Engineer: The target is Activator of Hsp90 ATPase homologue 1/2-like C-terminal domain-containing protein, from the unclassified Microgenomates group.

Target sequence: MKKTINYAVVIRVPIDKVWEALVDGKVIEQWGAGPAKMEARAGVDFSFWGGDIYGTNLSVKPMKELVQAWLTKGWKEPSRVVFRLEALKKGTRVRLSHSRLPEDEYEEIKKGWNHYFFEPMKVFLEEKYNQVEVEYH

Starting minibinder: MRLSERTRNAYEAVKRVAKALLSGEEPDFTEEERAIFEKGARKLGFESLEEARRWLRGASPPLSSRIGQLASRALED

Predicted structure:
Amino acid sequence: MKKTINYAVVIRVPIDKVWEALVDGKVIEQWGAGPAKMEARAGVDFSFWGGDIYGTNLSVKPMKELVQAWLTKGWKEPSRVVFRLEALKKGTRVRLSHSRLPEDEYEEIKKGWNHYFFEPMKVFLEEKYNQVEVEYH
Amino acid sequence: MRLSERTRNAYEAVKRVAKALLSGEEPDFTEEERAIFEKGARKLGFESLEEARRWLRGASPPLSSRIGQLASRALED
Repeated sequence: MKKTINYAVVIRVPIDKVWEALVDGKVIEQWGAGPAKMEARAGVDFSFWGGDIYGTNLSVKPMKELVQAWLTKGWKEPSRVVFRLEALKKGTRVRLSHSRLPEDEYEEIKKGWNHYFFEPMKVFLEEKYNQVEVEYH
Repeated sequence: MRLSERTRNAYEAVKRVAKALLSGEEPDFTEEERAIFEKGARKLGFESLEEARRWLRGASPPLSSRIGQLASRALED
């Protein structure tokens, strides 16, 4: 039976920087998902972590939505990943939908999204672009 | 997402070696883990472990990003 992961994170940097971190292969390598091949264009193949994750970009709406077909070793059919971005007053909300997952891989894939993808990307972006907010305590 | 054992091992090896280099604590990494770190460091252009250590102590980019870059380069052919 297939499962869907839904996840949301707020990254306290402008939406254009979050978009770059999702679609620019050099930036993807900077936050730790390399070796990467990625172009923000529908129909173009991508890969992350040297091919551990690979697939095809299905739809690209700059700073709004990225839809991808995702594959990993042993899968006969792709899963579907949707990133949706929303500009906030102080940051960007990223919503992830990762569907068509094998049921027995759901928990591992869910943990991997946080540990290898969103946590590193958020830390990287916020340390690079979000200056010290010492007055908020 | 499901990463290969090779990728997970590279990330953890680099993280473990980097922590030991920065803390000065007793090493808790194997010769294999050290070799993975050194490969990543060579691919980034460092000529010695001490040069890589100095870079790891820098303020920018974040340490987690530098660990990720080392691990990524260690995975290159």

Analyst: All structures and outcomes here are computed predictions, not measurements, and real binding may differ.

Engineer: The first step is Y11N, in the binder's first helix. What happens?

Analyst: Computed binding stays about the same. Binder Tyr11 only grazes target Tyr116, and the smaller asparagine rests against that ring with no apparent benefit. The starting design remains the running best.

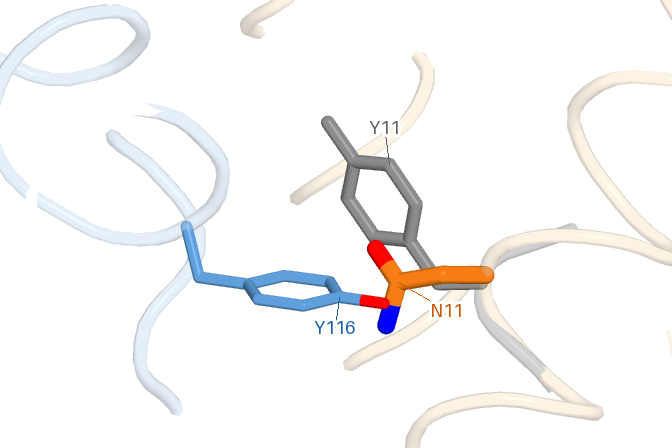
Y11N beside target Tyr116, with the old side chain in gray, the new one in orange and the target in blue. These views use one predicted model apiece and draw its polar contacts as dashes; some don't hold up in repeat predictions, and the text doesn't count them.

Engineer: What about R2E, in the binder's N-terminal loop?

Analyst: The predicted effect is neutral, so it is not kept. Binder Arg2 forms a salt bridge with target Glu105 and hydrogen bonds with Thr72 and Lys73. Glutamate gives these up and puts a negative charge near Glu105, while still touching target Glu108. Shifts elsewhere, such as binder Met1 meeting target Tyr116, may compensate.

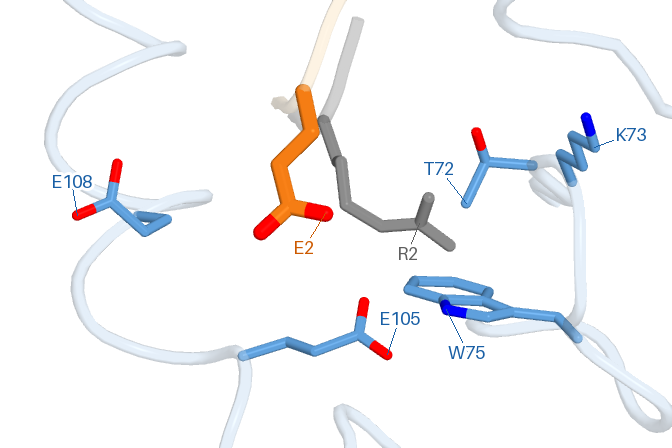
R2E with target Thr72, Lys73, Glu105 and Glu108.

Engineer: And S72R, in the binder's fourth helix?

Analyst: Predicted affinity falls, and serine stays. Binder Ser72 lies against target Gly34 and hydrogen-bonds to its backbone. With arginine, the binder cannot be placed reliably. Such a close approach to the target backbone may leave little room for a long side chain.

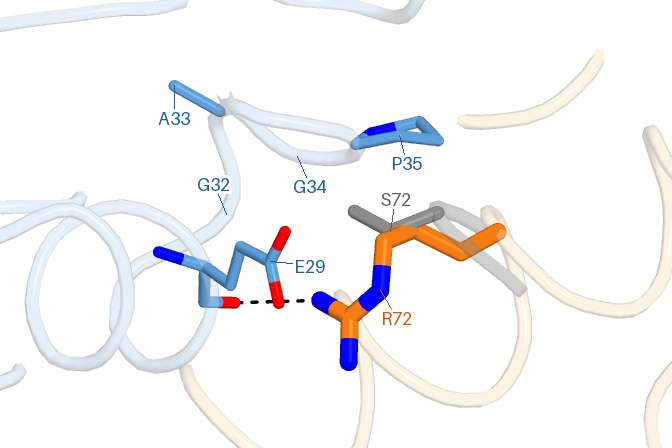
S72R near target Glu29 and the loop from Gly32 to Pro35.

Engineer: How do R57A in the third helix and S64V in the fourth fare together?

Analyst: They leave computed binding essentially level, and neither is carried forward. Binder position 57 has no lasting contact with either residue. Ser64 just brushes target Val123, whereas valine makes nonpolar contact with Pro120 and Val123. Binder Ser65 loses its hydrogen bond to the target Gln30 backbone, which might offset that.

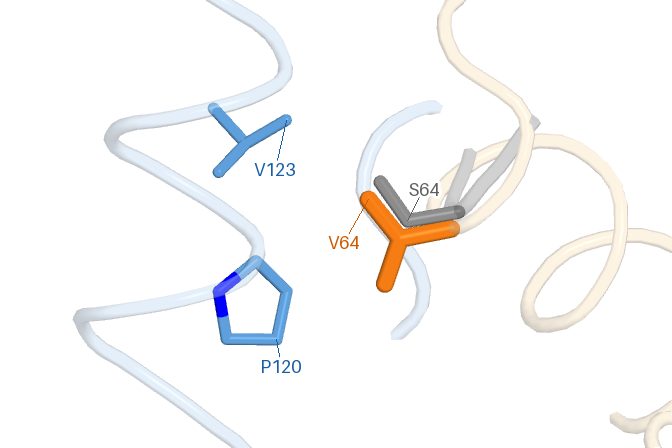
S64V beside target Pro120 and Val123.

Engineer: What does R2Y do?

Analyst: Predicted affinity hardly moves, so the running best is unchanged. Tyrosine lies against target Glu105 and Glu108 without arginine's salt bridge or hydrogen bonds, and binder Ser72 loses its bond to target Gly34. Together with R2E, this suggests that Arg2's polar contacts add little net benefit.

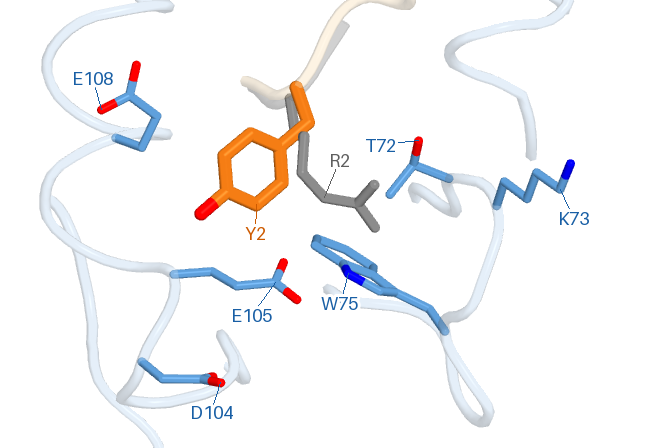
R2Y with target Thr72, Lys73, Glu105 and Glu108.

Engineer: Next come S4K in the N-terminal loop and S65F in the fourth helix. What is the result?

Analyst: The pair brings a predicted loss and is dropped. Binder Ser4 hydrogen-bonds to target Asp52 through both backbone and side chain, while Ser65 bonds to the target Gln30 backbone and touches Phe124. The variant has no dependable bound arrangement. Larger residues could disrupt either site, and the blame cannot be divided.

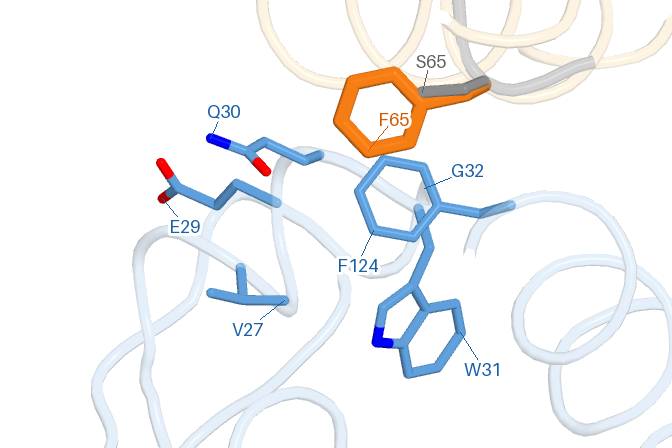
S65F, laid onto the earlier design's pose, near target Gln30, Trp31 and Phe124.

Engineer: What about the neighboring substitutions R2P and L3Y?

Analyst: That variant is less likely to bind, by the model, and is set aside. Binder Leu3 normally nestles against target Trp49 and Tyr116, but the new contacts are too uncertain to describe. Proline restricts the backbone and removes its amide hydrogen, and tyrosine may fit poorly in leucine's place. Either could be responsible.

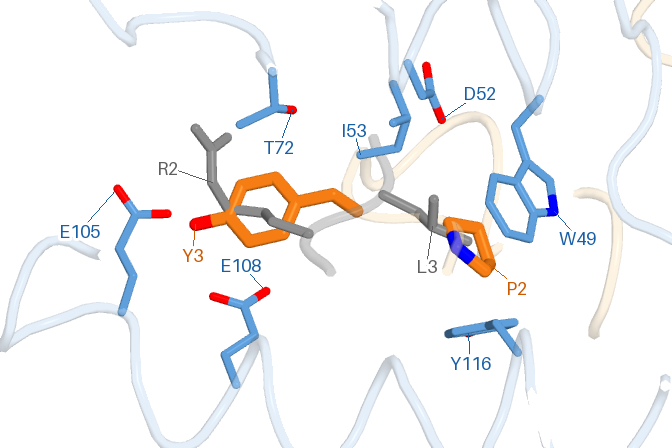
R2P and L3Y, laid onto the earlier design's pose, with target Trp49, Thr72, Glu105 and Tyr116.

Engineer: And M1F, at the very start of the binder?

Analyst: Computed binding goes up, making this the running best. Binder Met1 sits among target Trp49, Trp70, Gly112, Trp113 and Phe117. Phenylalanine keeps all but Phe117, adds packing against Ile53, Ile109 and Tyr116, and makes backbone hydrogen bonds with Glu108 as well as Ile109. A rigid ring probably fills this aromatic pocket more fully. Next door, binder Arg2 trades its bonds to target Thr72, Lys73 and Glu105 for a salt bridge with Glu108.

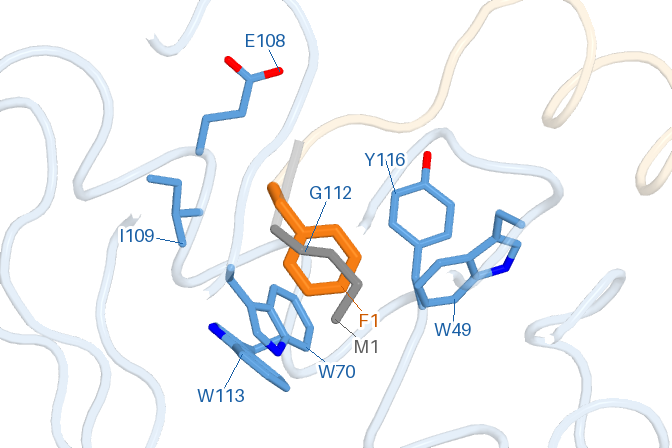
M1F among target Trp49, Trp70, Ile109, Trp113 and Tyr116.

Engineer: With Phe1 in place, how does S64I do?

Analyst: Its predicted effect is negative, so it is not adopted. Binder Ser64 here only skims target Gln30 and Glu127. Isoleucine meets target Glu119, an unpromising partner for a hydrocarbon side chain. Binder Arg66 gains a salt bridge with target Glu127, but Phe1 loses its bond to Glu108 and its packing against Ile109, and binder Tyr11 leaves target Trp49. Those distant losses may outweigh the gains.

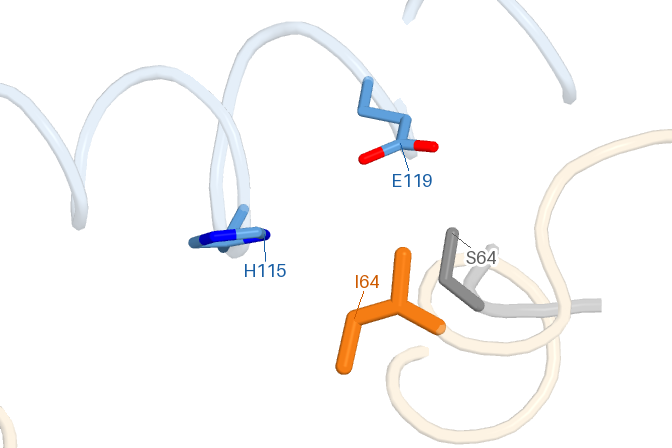
S64I near target His115 and Glu119, with the old binder laid onto the new pose.

Engineer: What comes of Y11T?

Analyst: Computed binding goes down, and tyrosine stays. In the running best, binder Tyr11 hydrogen-bonds to the backbones of target Gly32 and Gly34 and leans on Trp49. Threonine makes no stable contact, presumably being too short. Tyr11 lacks these contacts in the starting design, which may explain why asparagine is tolerated there.

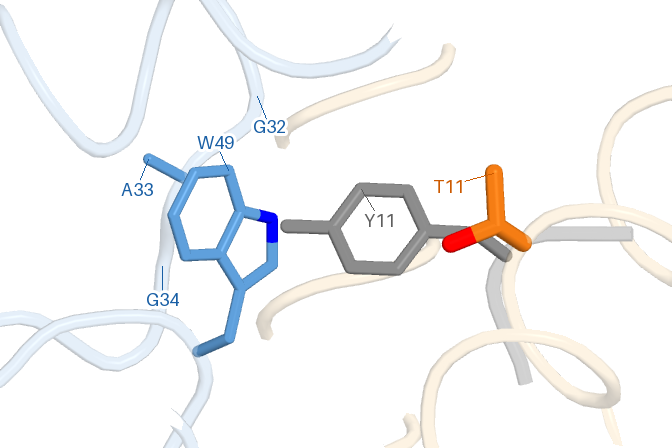
Y11T with target Gly32, Ala33, Gly34 and Trp49.

Engineer: How does R2E fare on the Phe1 design?

Analyst: Predicted affinity rises, and Glu2 joins Phe1 in the running best. The salt bridge with target Glu108 gives way to a close pairing of like charges, but glutamate also touches target Tyr116 and hydrogen-bonds to it. Charge alone would suggest a loss. The Tyr116 contact, which Glu2 does not make alongside Met1, may account for the difference from the earlier step.

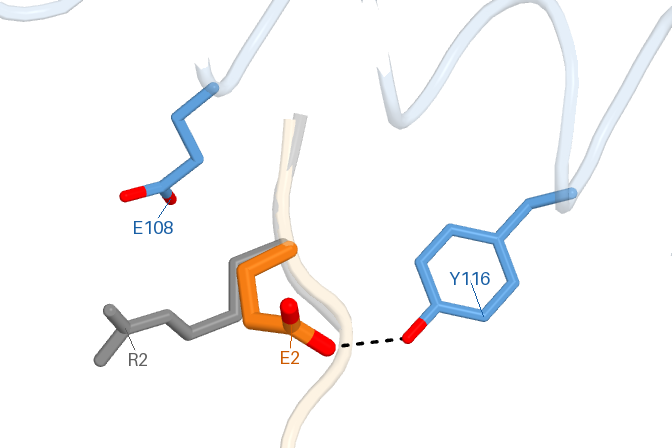
R2E with target Glu108 and Tyr116.

Engineer: What does F1Q give?

Analyst: A large predicted loss, so Phe1 is retained. Its ring sits among target Trp49, Trp70 and Trp113, and with glutamine the binder finds no convincing placement. Burying a polar amide there would probably cost its hydrogen bonds to water while replacing little of the ring's packing.

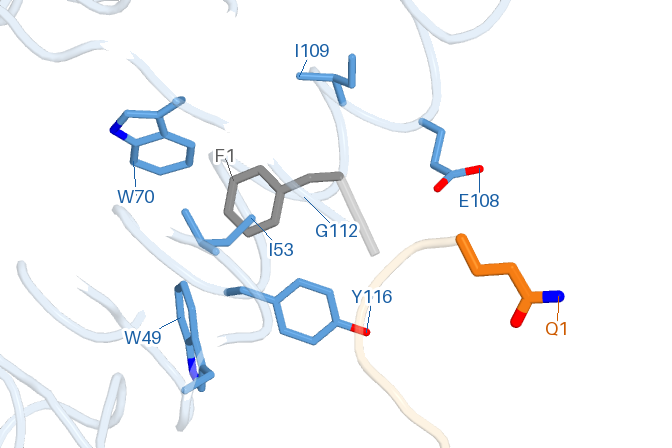
F1Q, laid onto the earlier design's pose, among target Trp49, Ile53, Trp70 and Tyr116.

Engineer: And F1K combined with L75D, in the fourth helix?

Analyst: Computed binding goes down sharply, and both are discarded. Binder Phe1 occupies the aromatic pocket and Leu75 rests on target Pro35, so each substitution puts a charge at a nonpolar contact. Where the variant sits is uncertain. F1Q suggests that losing the ring could be enough, but this step does not separate the two.

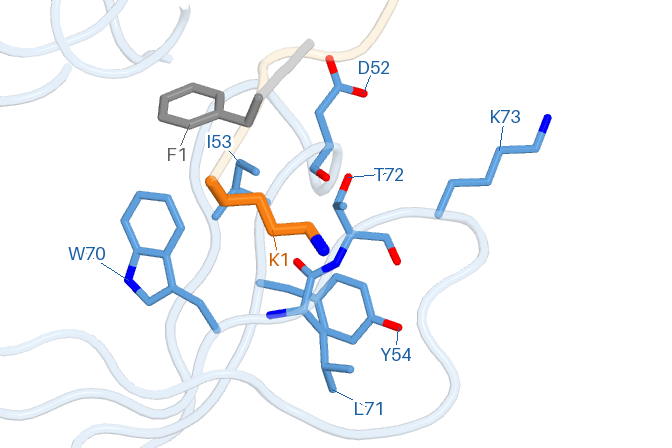
F1K, laid onto the earlier design's pose, near target Asp52, Ile53, Trp70 and Thr72.

Engineer: What about F1M with S72R?

Analyst: The predicted effect is strongly negative, and the running best stands. The binder gives up both the pocket's phenylalanine and the small serine against target Gly34, and no trustworthy complex emerges. Earlier single substitutions favor phenylalanine over methionine and serine over arginine, so both probably contribute.

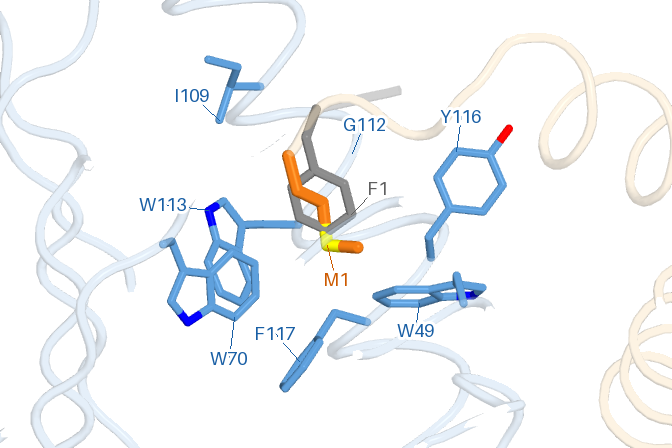
F1M among target Trp49, Trp70, Trp113 and Phe117.

Engineer: How does E76W, in the binder's C-terminal loop, turn out?

Analyst: Predicted affinity falls, so glutamate stays. Binder Glu76 touches target Pro35 and lies near the similarly charged Glu29. Tryptophan keeps Pro35, reaches target Lys37 and hydrogen-bonds to Glu29. These contacts look favorable and do not explain the loss.

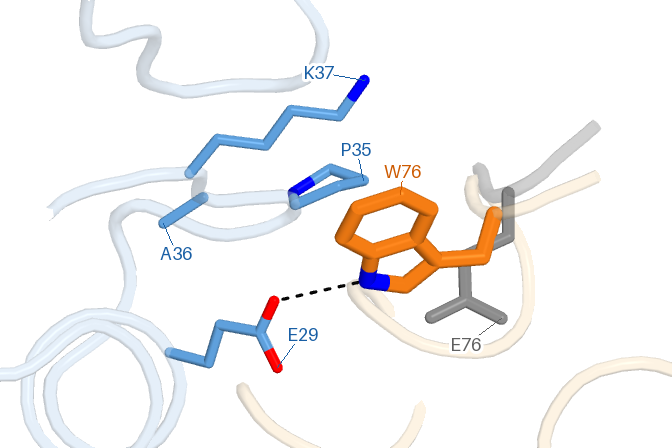
E76W with target Glu29, Pro35 and Lys37.

Engineer: What happens with S64I and G68S, a turn apart on the fourth helix?

Analyst: Together they give a predicted gain and enter the running best. Where Ser64 hardly reaches the target, binder Ile64 settles against target Pro120, Val123, Phe124 and Tyr136, a largely nonpolar patch. Binder Gly68 only grazes target Glu29, while serine touches Gln30 and hydrogen-bonds to its backbone. Binder Pro62 also gains contact with target Phe124. Since S64I alone is unfavorable earlier, Ser68 may help seat the helix so that isoleucine finds this patch. However, G68S never appears alone, and position 2 also differs between those steps.

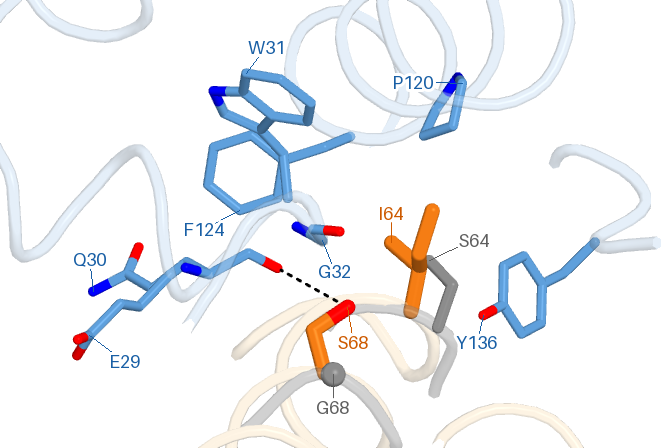
S64I and G68S with target Gln30, Pro120, Phe124 and Tyr136.

Engineer: Which design is best overall?

Analyst: The one carrying M1F, R2E, S64I and G68S. By the model, it is far more likely to bind than the starting design, and its interface is predicted with confidence.

Final sequence: FELSERTRNAYEAVKRVAKALLSGEEPDFTEEERAIFEKGARKLGFESLEEARRWLRGASPPLISRISQLASRALED

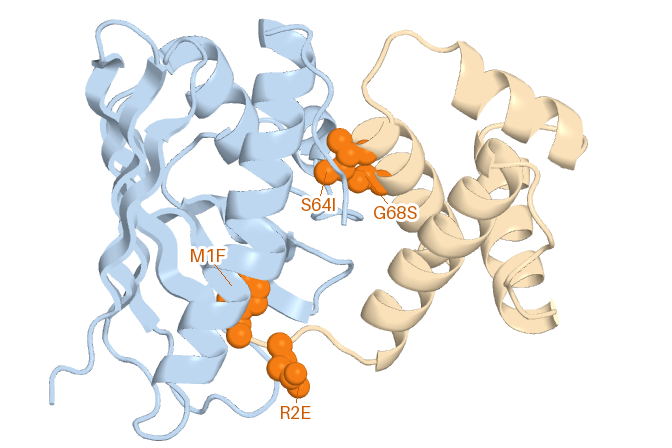
The whole final complex, with the target in pale blue, the binder in pale orange and the side chains that differ from the start as orange spheres.

Engineer: So what does this target want from a binder?

Analyst: Above all, the predictions favor phenylalanine at binder position 1, in the pocket lined by target Trp49, Trp70 and Trp113. Nearby, nonpolar binder Leu3 covers target Trp49 and Tyr116, and the small hydroxyl residues Ser4 and Thr7 bond to target Asp52. With Phe1 present, position 11 favors tyrosine, which reaches the backbones of target Gly32 and Gly34. Position 2 then prefers glutamate to arginine, though its bond to target Tyr116 is absent from the final complex, leaving the reason uncertain.

Along the binder's fourth helix, the predictions favor hydrophobic Ile64 on the patch around target Phe124, paired with Ser68 at target Gln30. Small Ser72 lies against target Gly34, and nonpolar Leu75 against Pro35. Binder Lys15, Lys19 and Ile67 also meet the target's tail around Tyr136.

The predictions argue against a polar residue at position 1, and probably a charged one, against arginine at 72 and tryptophan at 76, and against shortening Tyr11 once it is engaged. The pairs S4K with S65F and R2P with L3Y are also best avoided. Ile64 is supported only in the company of Ser68 and Glu2, so each substitution needs judging in the design that will carry it.